The target is the Fe-S cluster assembly protein HesB from Actinomycetota.

Target sequence: MLTLTDTAADIVKQIADQVPDADASGLRISTTEQGAETGLTLTAAAVPEPGDQVLDEHGARVFLDETAAAILDDKVLDAQVQPDGAVAFDVAQQS

Starting nanobody, numbered sequentially along its chain: QVQLVETGGGLVQPGGSLRLSCTASGFEFDLFYMNWVRQAPGKGLEWLSGIYNKGKTTSYADSVKGRFTISRDNAKNTLYLQMNSLQPDDTAVYFCARESLGAGYPGLEALQYWGQGTQVTVSS

Predicted starting complex, target first:
């Protein structure tokens, strides 16, 4: 199961708070086809899509499509805010 | 901790070739797009090439297209840049850089972690 660092959980909550009138908002991680390759896409979402895996770590909600859930099953999501205010997400192996 | 370590730089004559390597650790290498960037003496940063996470899709700046080839070996957590037909104005420090997750295309603004760089000098 994907886990979040404390910093990533805080940032996910901040992203969810930007979604208006949504009690169940979170960060959605989904897969997209890029030519012959599959990449990950991160978006703010008001609700999970049907079939998403839903994680809730103390109010930090993450929604994973089926493929993203498989890719990230044994991983840690980390995040930091860059000097220009942009968020950098990292993925590492669970120890 | 994310680490990127470049090797393979050095002195080469005009028309020569070099292969740069970048060894990555501290993150899931095959989930991230990777890039090469250079900085010539007294100049700004110049994006050169990008490669998608599985290595099948690549892109190049016009200045290096046809001469440089980016590749990766995900089993070895290593990014490569094959540089052919080198000229004196290719002299620079070359950096390996990791793209932000979800960025979807190359560019300097998407590059969040950088190696320390390796010097390439093209001179007679």
């Amino acid at each position: 199961m994907l886990t979040l660092t404390d910093t990533a959980a805080d940032i996910v909550k901040q992203i969810a708070d930007q979604v208006p009138d949504a009690d169940a908002s979170g960060l959605r991680i989904s897969t997209t086809e890029q030519g012959a390759e599959t990449g990950l896409t991160l978006t703010a979402a008001a609700v999970p899509e049907p079939g998403d895996q839903v994680l809730d770590e103390h109010g930090a909600r993450v929604f994973l499509d089926e493929t993203a859930a498989a890719i990230l099953d044994d991983k840690v999501l980390d995040a930091q805010v860059q000097p220009d205010g942009a968020v950098a997400f990292d993925v590492a192996q669970q120890s | 901790q994310v680490q990127l370590v470049e090797t393979g730089g050095g002195l080469v004559q005009p028309g020569g070739s070099l292969r740069l390597s970048c060894t990555a650790s501290g993150f899931e290498f095959d989930l991230f797009y990777m890039n090469w960037v250079r900085q010539a003496p007294g100049k700004g940063l110049e994006w050169l090439s990008g490669i998608y996470n599985k290595g099948k899709t690549t892109s190049y700046a016009d200045s290096v297209k046809g001469r440089f080839t980016i590749s990766r070996d995900n089993a070895k957590n290593t990014l490569y840049l094959q540089m052919n037909s080198l000229q004196p104005d290719d002299t620079a420090v070359y950096f390996c850089a990791r793209e932000s997750l979800g960025a979807g295309y190359p560019g300097l603004e998407a590059l969040q972690y950088w190696g320390q760089g390796t010097q390439v000098t093209v001179s007679s």

All structures and binding effects here are computed predictions, not experimental measurements.

The first step is Gly55Arg, in the binder's CDR2 loop, where the glycine backbone hydrogen-bonds to target Glu37. When this edit enters the starting design, predicted binding weakens. The variant has no reliable modelled placement, so its contacts are unknown. Although arginine complements glutamate in charge, the loop may need glycine's backbone freedom. The starting sequence remains the working design.

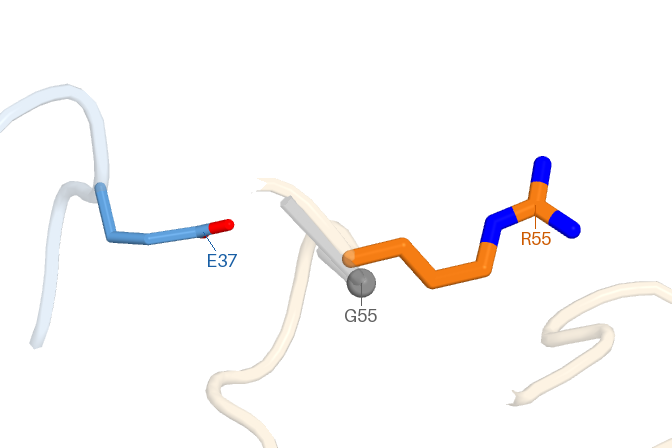
Gly55Arg beside target Glu37, with the old residue in gray, the new one in orange and the target's residues in blue. Here and below, any dashes link polar atoms that lie close in one sampled model; the text goes by what most predictions agree on, which may be fewer bonds.

The next step combines Asn53Gln in CDR2 with Glu99Asn and Gln112Ala in CDR3. Asn53 hydrogen-bonds to target Glu37 and the Thr38 backbone, Glu99 has no lasting contact, and Gln112 rests against target Ala88. The predicted binding call is a gain. Gln53 keeps the Glu37 bond and trades Thr38 for target Gln34, Asn99 stays unengaged, and Ala112 grazes target Gln82 and Ala88. Among other shifts, binder Glu28 gains a salt bridge to target Lys75. No single edit can be credited, and all three are carried forward.

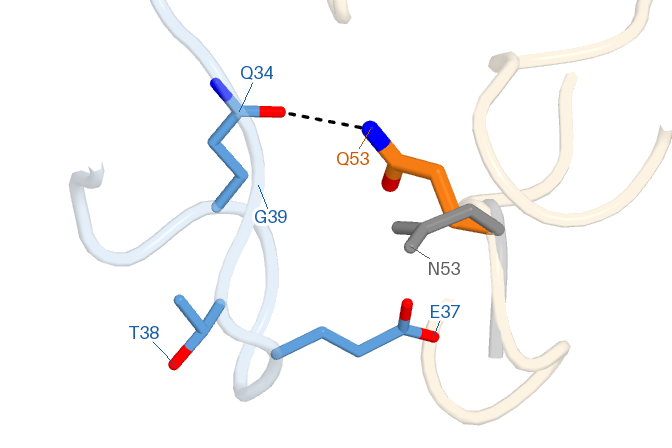
Asn53Gln with target Gln34, Glu37, Thr38 and Gly39.

Tyr52Gly removes a CDR2 ring that lies against target Gln34, Gly35 and Glu37. With this edit, predicted binding gets better. Glycine hardly reaches Glu37 and binder Gln53 loses its Gln34 bond, but binder Thr57 now contacts Glu37 and regains a backbone hydrogen bond to it. Removing the ring may let the loop settle around the glutamate. The edit joins the working design.

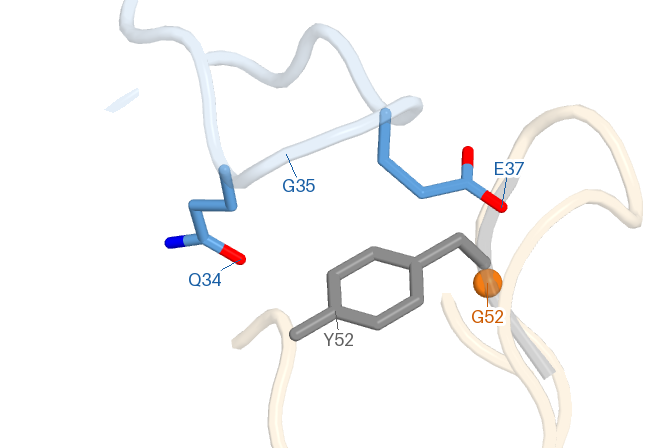
Tyr52Gly with target Gln34, Gly35 and Glu37.

Gly52Asn puts a polar side chain where glycine only skims target Glu37. Predicted binding after this edit deteriorates sharply. No trustworthy complex emerges to explain why. Size alone seems insufficient, since the larger tyrosine allows a defined interface, so asparagine's shape or bonding preferences may disturb the loop. Gly52 stays.

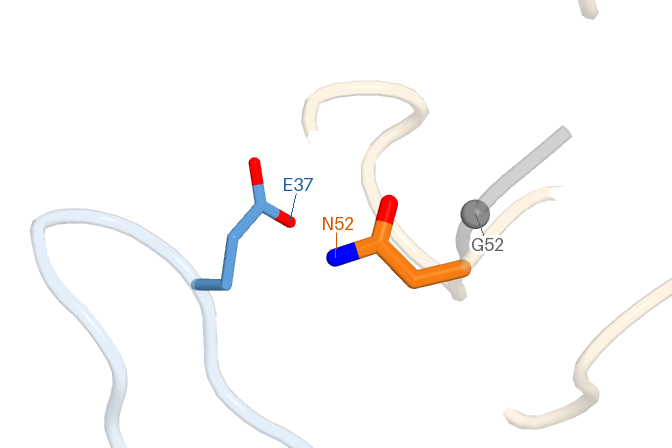
Gly52Asn beside target Glu37.

Ser100Asn changes a CDR3 serine that sits against target Ala88 and hydrogen-bonds to the backbone of target Phe89. Against the working design, the predicted advantage goes to the variant. Asparagine keeps both contacts and adds a bond to the target Val87 backbone, although binder Leu101 loses its backbone bond to Phe89. The longer amide probably spans more of this strand's exposed backbone than a hydroxyl can. Asn100 is carried forward.

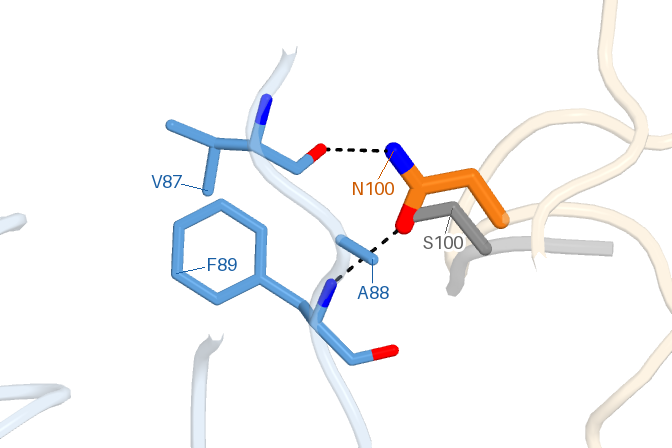
Ser100Asn with target Val87, Ala88 and Phe89.

Gly52Ser adds a small hydroxyl side chain at the glycine that grazes target Glu37. When it is modelled, the complex is about as stable as before. Serine touches Glu37 and hydrogen-bonds to it, while binder Thr57 loses its hold on the same residue. These changes plausibly cancel, and the working design keeps glycine.

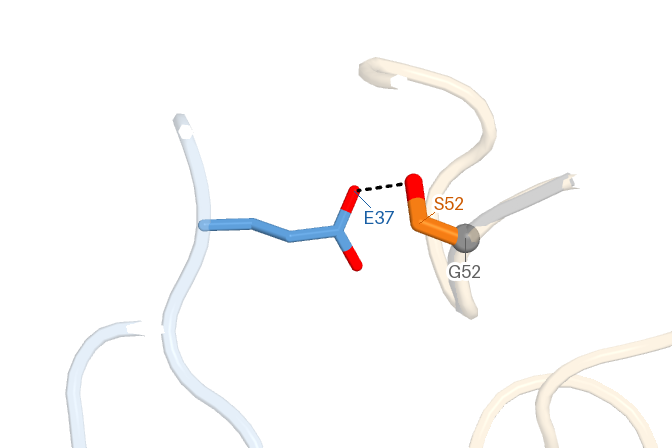
Gly52Ser beside target Glu37.

Tyr113Arg replaces a CDR3 tyrosine that hydrogen-bonds to target Gln80 and Asp90 and leans on Ala88 and Asp90. When it is introduced into the working design, predicted binding improves. Arginine keeps the Gln80 bond and forms a salt bridge with Asp90, while binder Ala112 settles against Ala88. Pairing a positive charge with the aspartate is the likely benefit, and the edit is kept.

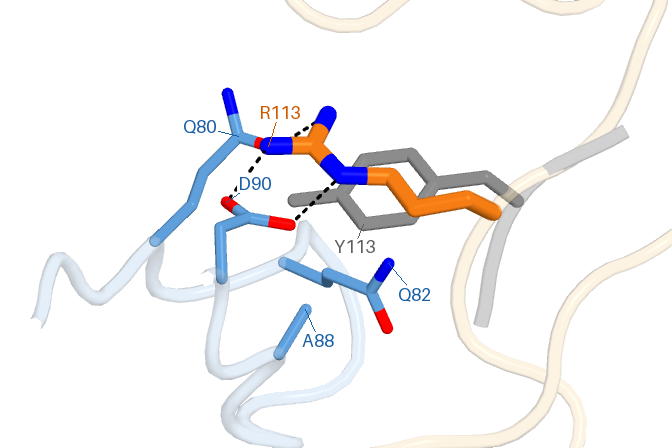
Tyr113Arg with target Gln80, Gln82, Ala88 and Asp90.

In CDR1, Glu28Asn alters a residue that contacts target Lys75, Val91 and Ala92, forming a salt bridge with Lys75 and pairing its backbone with that of Val91. The computed binding call is essentially no change. Asparagine gives up the salt bridge, keeps the rest, and hydrogen-bonds to the backbones of target Ala92 and Gln93. The new bonds may offset the lost charge pair. Glu28 remains.

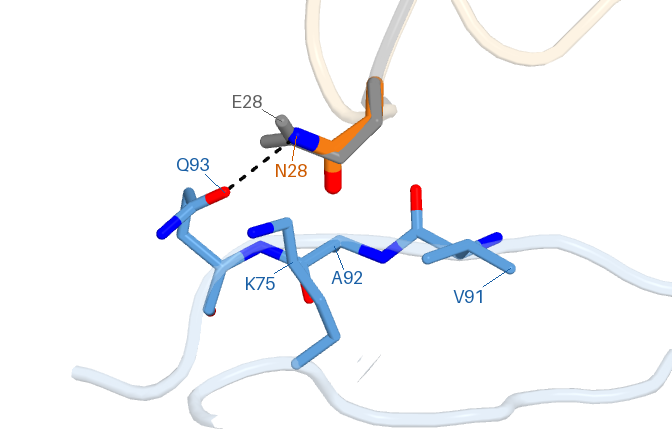
Glu28Asn with target Lys75, Val91, Ala92 and Gln93.

Phe27Ile, Gly55His and Arg113Lys come in one step. Phe27, in CDR1, brushes target Val91 and Ala92, the Gly55 backbone bonds to target Glu37, and Arg113 engages target Gln80 and Asp90. With this combination, predicted binding gets much worse. Ile27 remains marginal, His55 keeps the backbone bond and presses against Glu37, and Lys113 holds Gln80 but loses the Asp90 salt bridge. That loss or strain in CDR2 could be responsible, but the effects cannot be separated. None of the edits is kept.

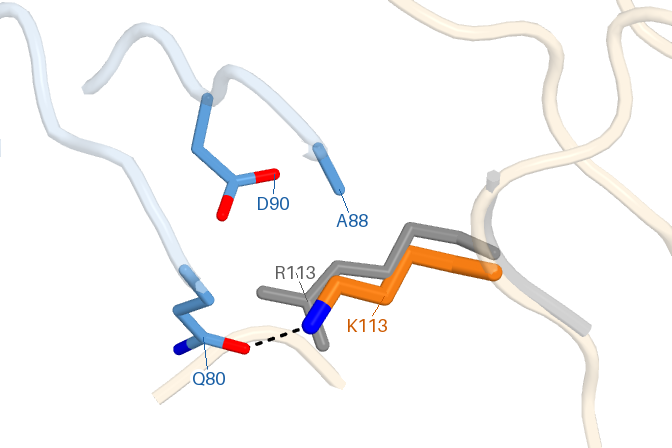
Arg113Lys with target Gln80, Ala88 and Asp90.

Another step groups Phe32Trp, Lys54Leu and Lys56Arg. Phe32, in CDR1, rests on target Val91. Both CDR2 lysines offer backbone hydrogen bonds to target Glu37, and Lys56 also lies along Ala36 and Glu37. Predicted binding after these edits deteriorates greatly. The binder cannot be placed with confidence, so crowding by tryptophan and disruption of CDR2 are only possibilities. The working design is unchanged.

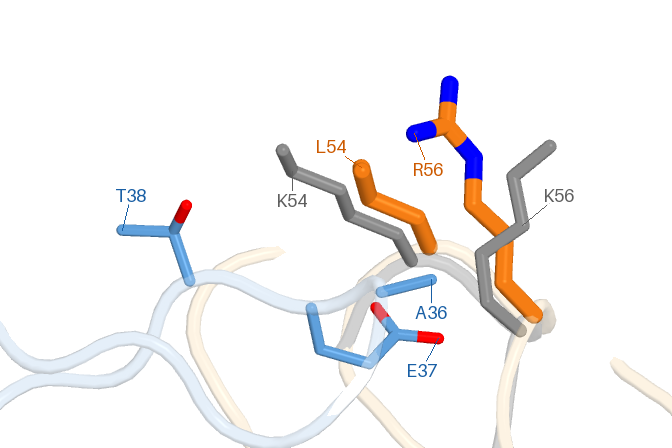
Lys56Arg and Lys54Leu with target Ala36, Glu37 and Thr38.

Lys54Asn changes just one of those lysines, whose contact is a backbone hydrogen bond to target Glu37. Against the working design, the prediction is a tie. Asparagine makes the same bond, which suggests that the main chain does the work here and the positive charge is dispensable. Lys54 is retained.

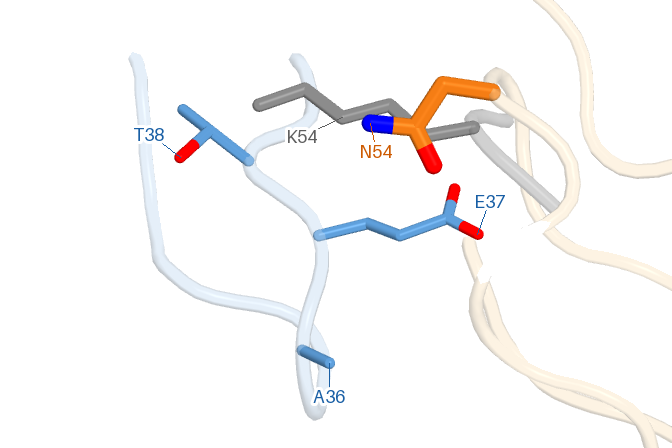
Lys54Asn with target Ala36, Glu37 and Thr38.

Leu101Val shortens a CDR3 side chain nestled among target Leu42, Phe89 and Val91. When the edit is modelled, the complex is destabilized. Valine still meets Leu42 and Phe89 and picks up target Leu40, but no longer reaches Val91. Leucine's extra length probably fills this hydrophobic patch better, so it stays.

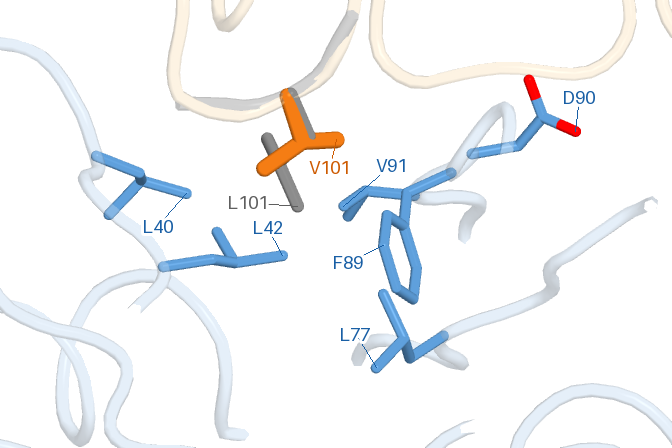
Leu101Val with target Leu40, Leu42, Leu77, Phe89, Asp90 and Val91.

Leu31Val makes the same substitution in CDR1, where leucine sits against target Ile71 and Val91. Introduced into the working design, it weakens predicted binding. Valine makes only glancing contact with target Leu40 and Ile71, apparently being too short to span the gap between the target's helix and strand. Leu31 is kept.

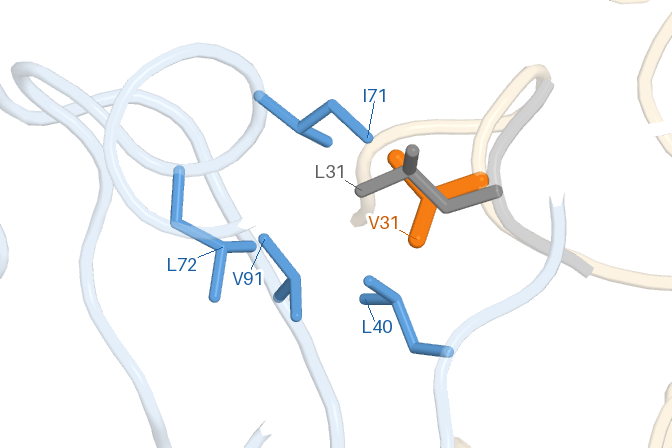
Leu31Val with target Leu40, Ile71, Leu72 and Val91.

Arg113Gln neutralizes the residue that hydrogen-bonds to target Gln80 and forms a salt bridge with Asp90. The predicted binding call is a large loss. Glutamine makes neither interaction, merely brushing target Gln80 and Ala88, and binder Ala112 slips off Ala88. Taken with the tyrosine result, this suggests that reaching Gln80 and Asp90 matters and that charge adds to the benefit. Arg113 stays.

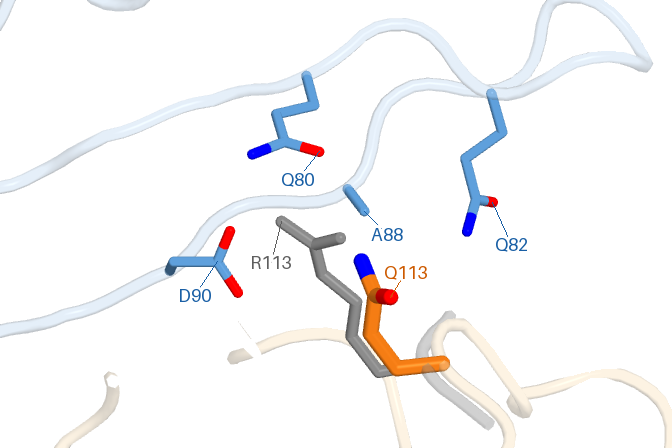
Arg113Gln with target Gln80, Gln82, Ala88 and Asp90.

Thr57Tyr enlarges a CDR2 residue that touches target Glu37 and bonds to it through the backbone. Here, predicted binding gets worse. Tyrosine preserves both interactions, so the contacts do not explain the decline, though a bulky ring may be awkward for this loop. The edit is dropped.

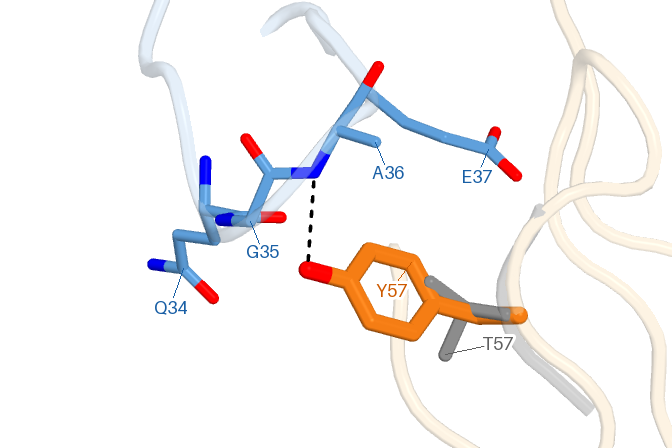
Thr57Tyr with target Gln34, Gly35, Ala36 and Glu37.

Leu101Arg places a charged side chain where leucine contacts target Leu42, Phe89 and Val91. Predicted binding after this edit deteriorates severely, and no dependable arrangement of the complex is found. Burying a charge among nonpolar residues costs hydration without supplying a partner, which is a likely cause. The working design keeps Leu101.

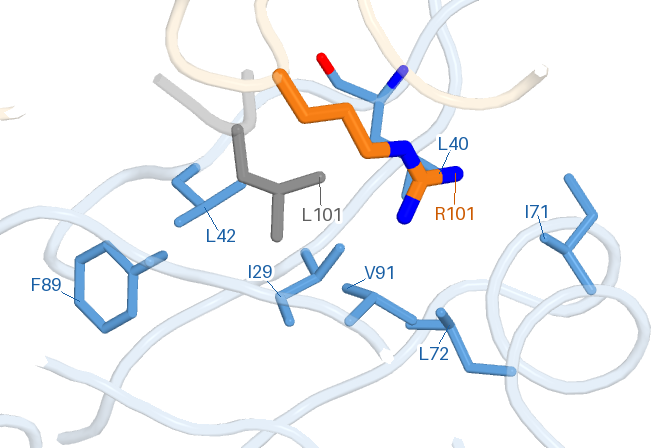
Leu101Arg laid onto the earlier design's pose, with target residues including Leu40, Leu42, Phe89 and Val91.

Thr57Ser removes a methyl group from the threonine that rests on target Glu37 and gives it a backbone hydrogen bond. Between variant and working design, predicted binding is about even. Serine loses the close packing but keeps the bond, suggesting that the methyl contributes little. Thr57 remains.

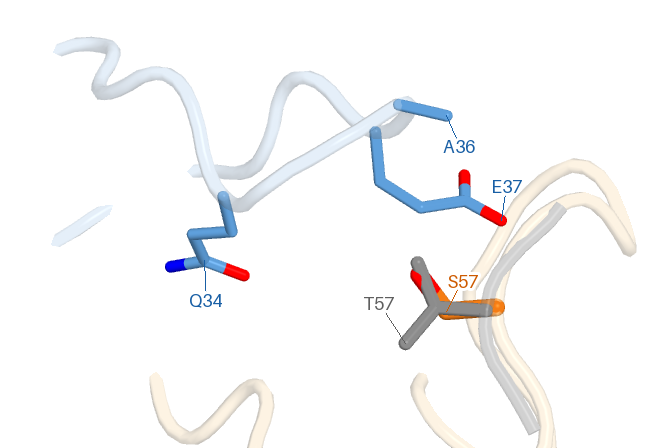
Thr57Ser with target Gln34, Ala36 and Glu37.

Gly102Ser adds a side chain to a CDR3 glycine that lightly touches target Leu40, Thr41 and Leu42. In the model, the edit destabilizes the complex. Serine sits more firmly against Thr41 and Leu42, yet binder Ala112 loses its contact with target Ala88. The added bulk may shift the loop at a cost greater than the local gain. Gly102 stays.

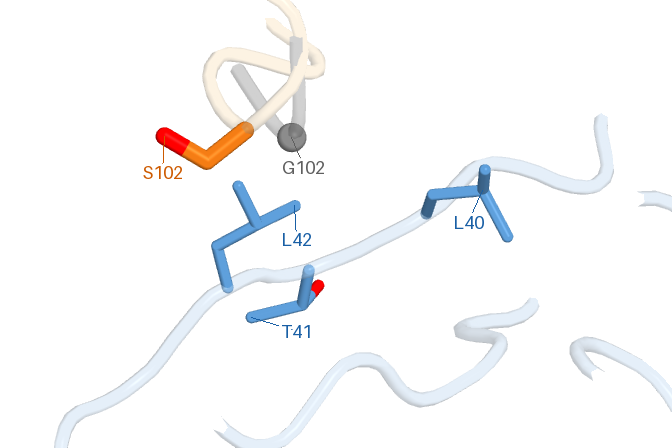
Gly102Ser with target Leu40, Thr41 and Leu42.

Thr57Pro brings a cyclic residue to the position that lies against target Glu37 and bonds to it through the main chain. When it enters the working design, predicted binding weakens. Proline scarcely contacts Glu37, the hydrogen bond disappears, and binder Lys56 no longer rests on the glutamate. Proline lacks the backbone NH that threonine and serine can donate, which probably explains the loss. The edit is not kept.

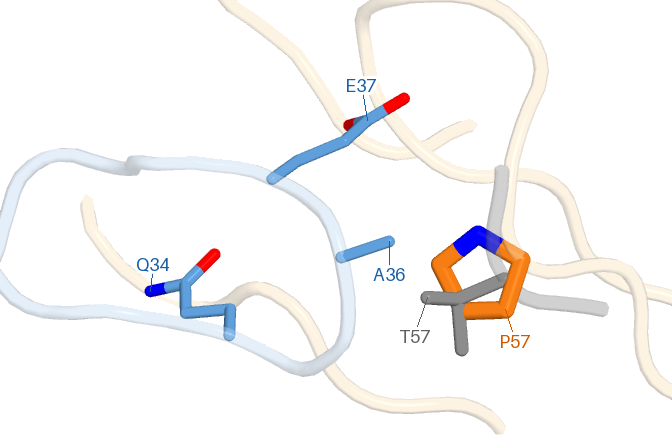
Thr57Pro with target Gln34, Ala36 and Glu37.

The best design of the series carries Tyr52Gly, Asn53Gln, Glu99Asn, Ser100Asn, Gln112Ala and Tyr113Arg, and its predicted binding is far better than that of the start.

Its sequence is: QVQLVETGGGLVQPGGSLRLSCTASGFEFDLFYMNWVRQAPGKGLEWLSGIGQKGKTTSYADSVKGRFTISRDNAKNTLYLQMNSLQPDDTAVYFCARNNLGAGYPGLEALARWGQGTQVTVSS

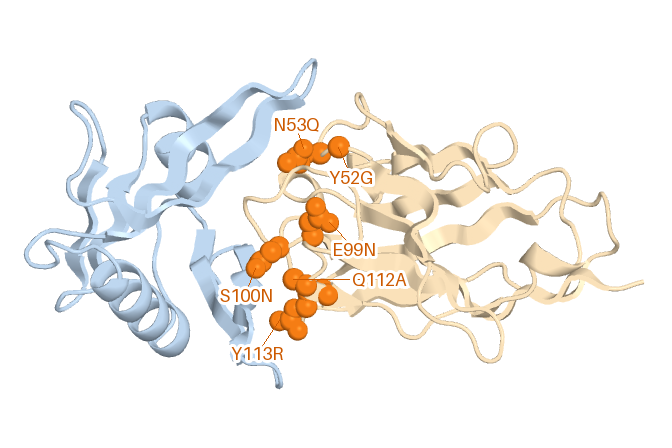
The whole final complex, with the target in pale blue, the binder in pale orange and the side chains that differ from the start as orange spheres.

Against HesB, the predictions favor a binder that follows the target strand from Val87 to Ala92. Binder Asn100 and Arg98 bond to its backbone, while Arg98 and Arg113 pair with target Asp90. Arginine is the best residue tried at binder position 113, and position 28 accepts glutamate or asparagine, both keeping the backbone pairing with target Val91. The hydrophobic surface of target Leu42, Ile71, Phe89 and Val91 favors leucines at binder positions 31 and 101. Target Glu37 is best met by the backbone of binder residues 53 to 57, with glycine or serine at 52, glycine at 55 and threonine or serine at 57.

The predictions argue against shortening either binder leucine, putting arginine at 101 or glutamine at 113, and adding bulk at Gly55 or Gly102. They also disfavor tyrosine or asparagine at 52 and tyrosine or proline at 57, where the loop's shape and available backbone donors appear to matter more than added side-chain contact.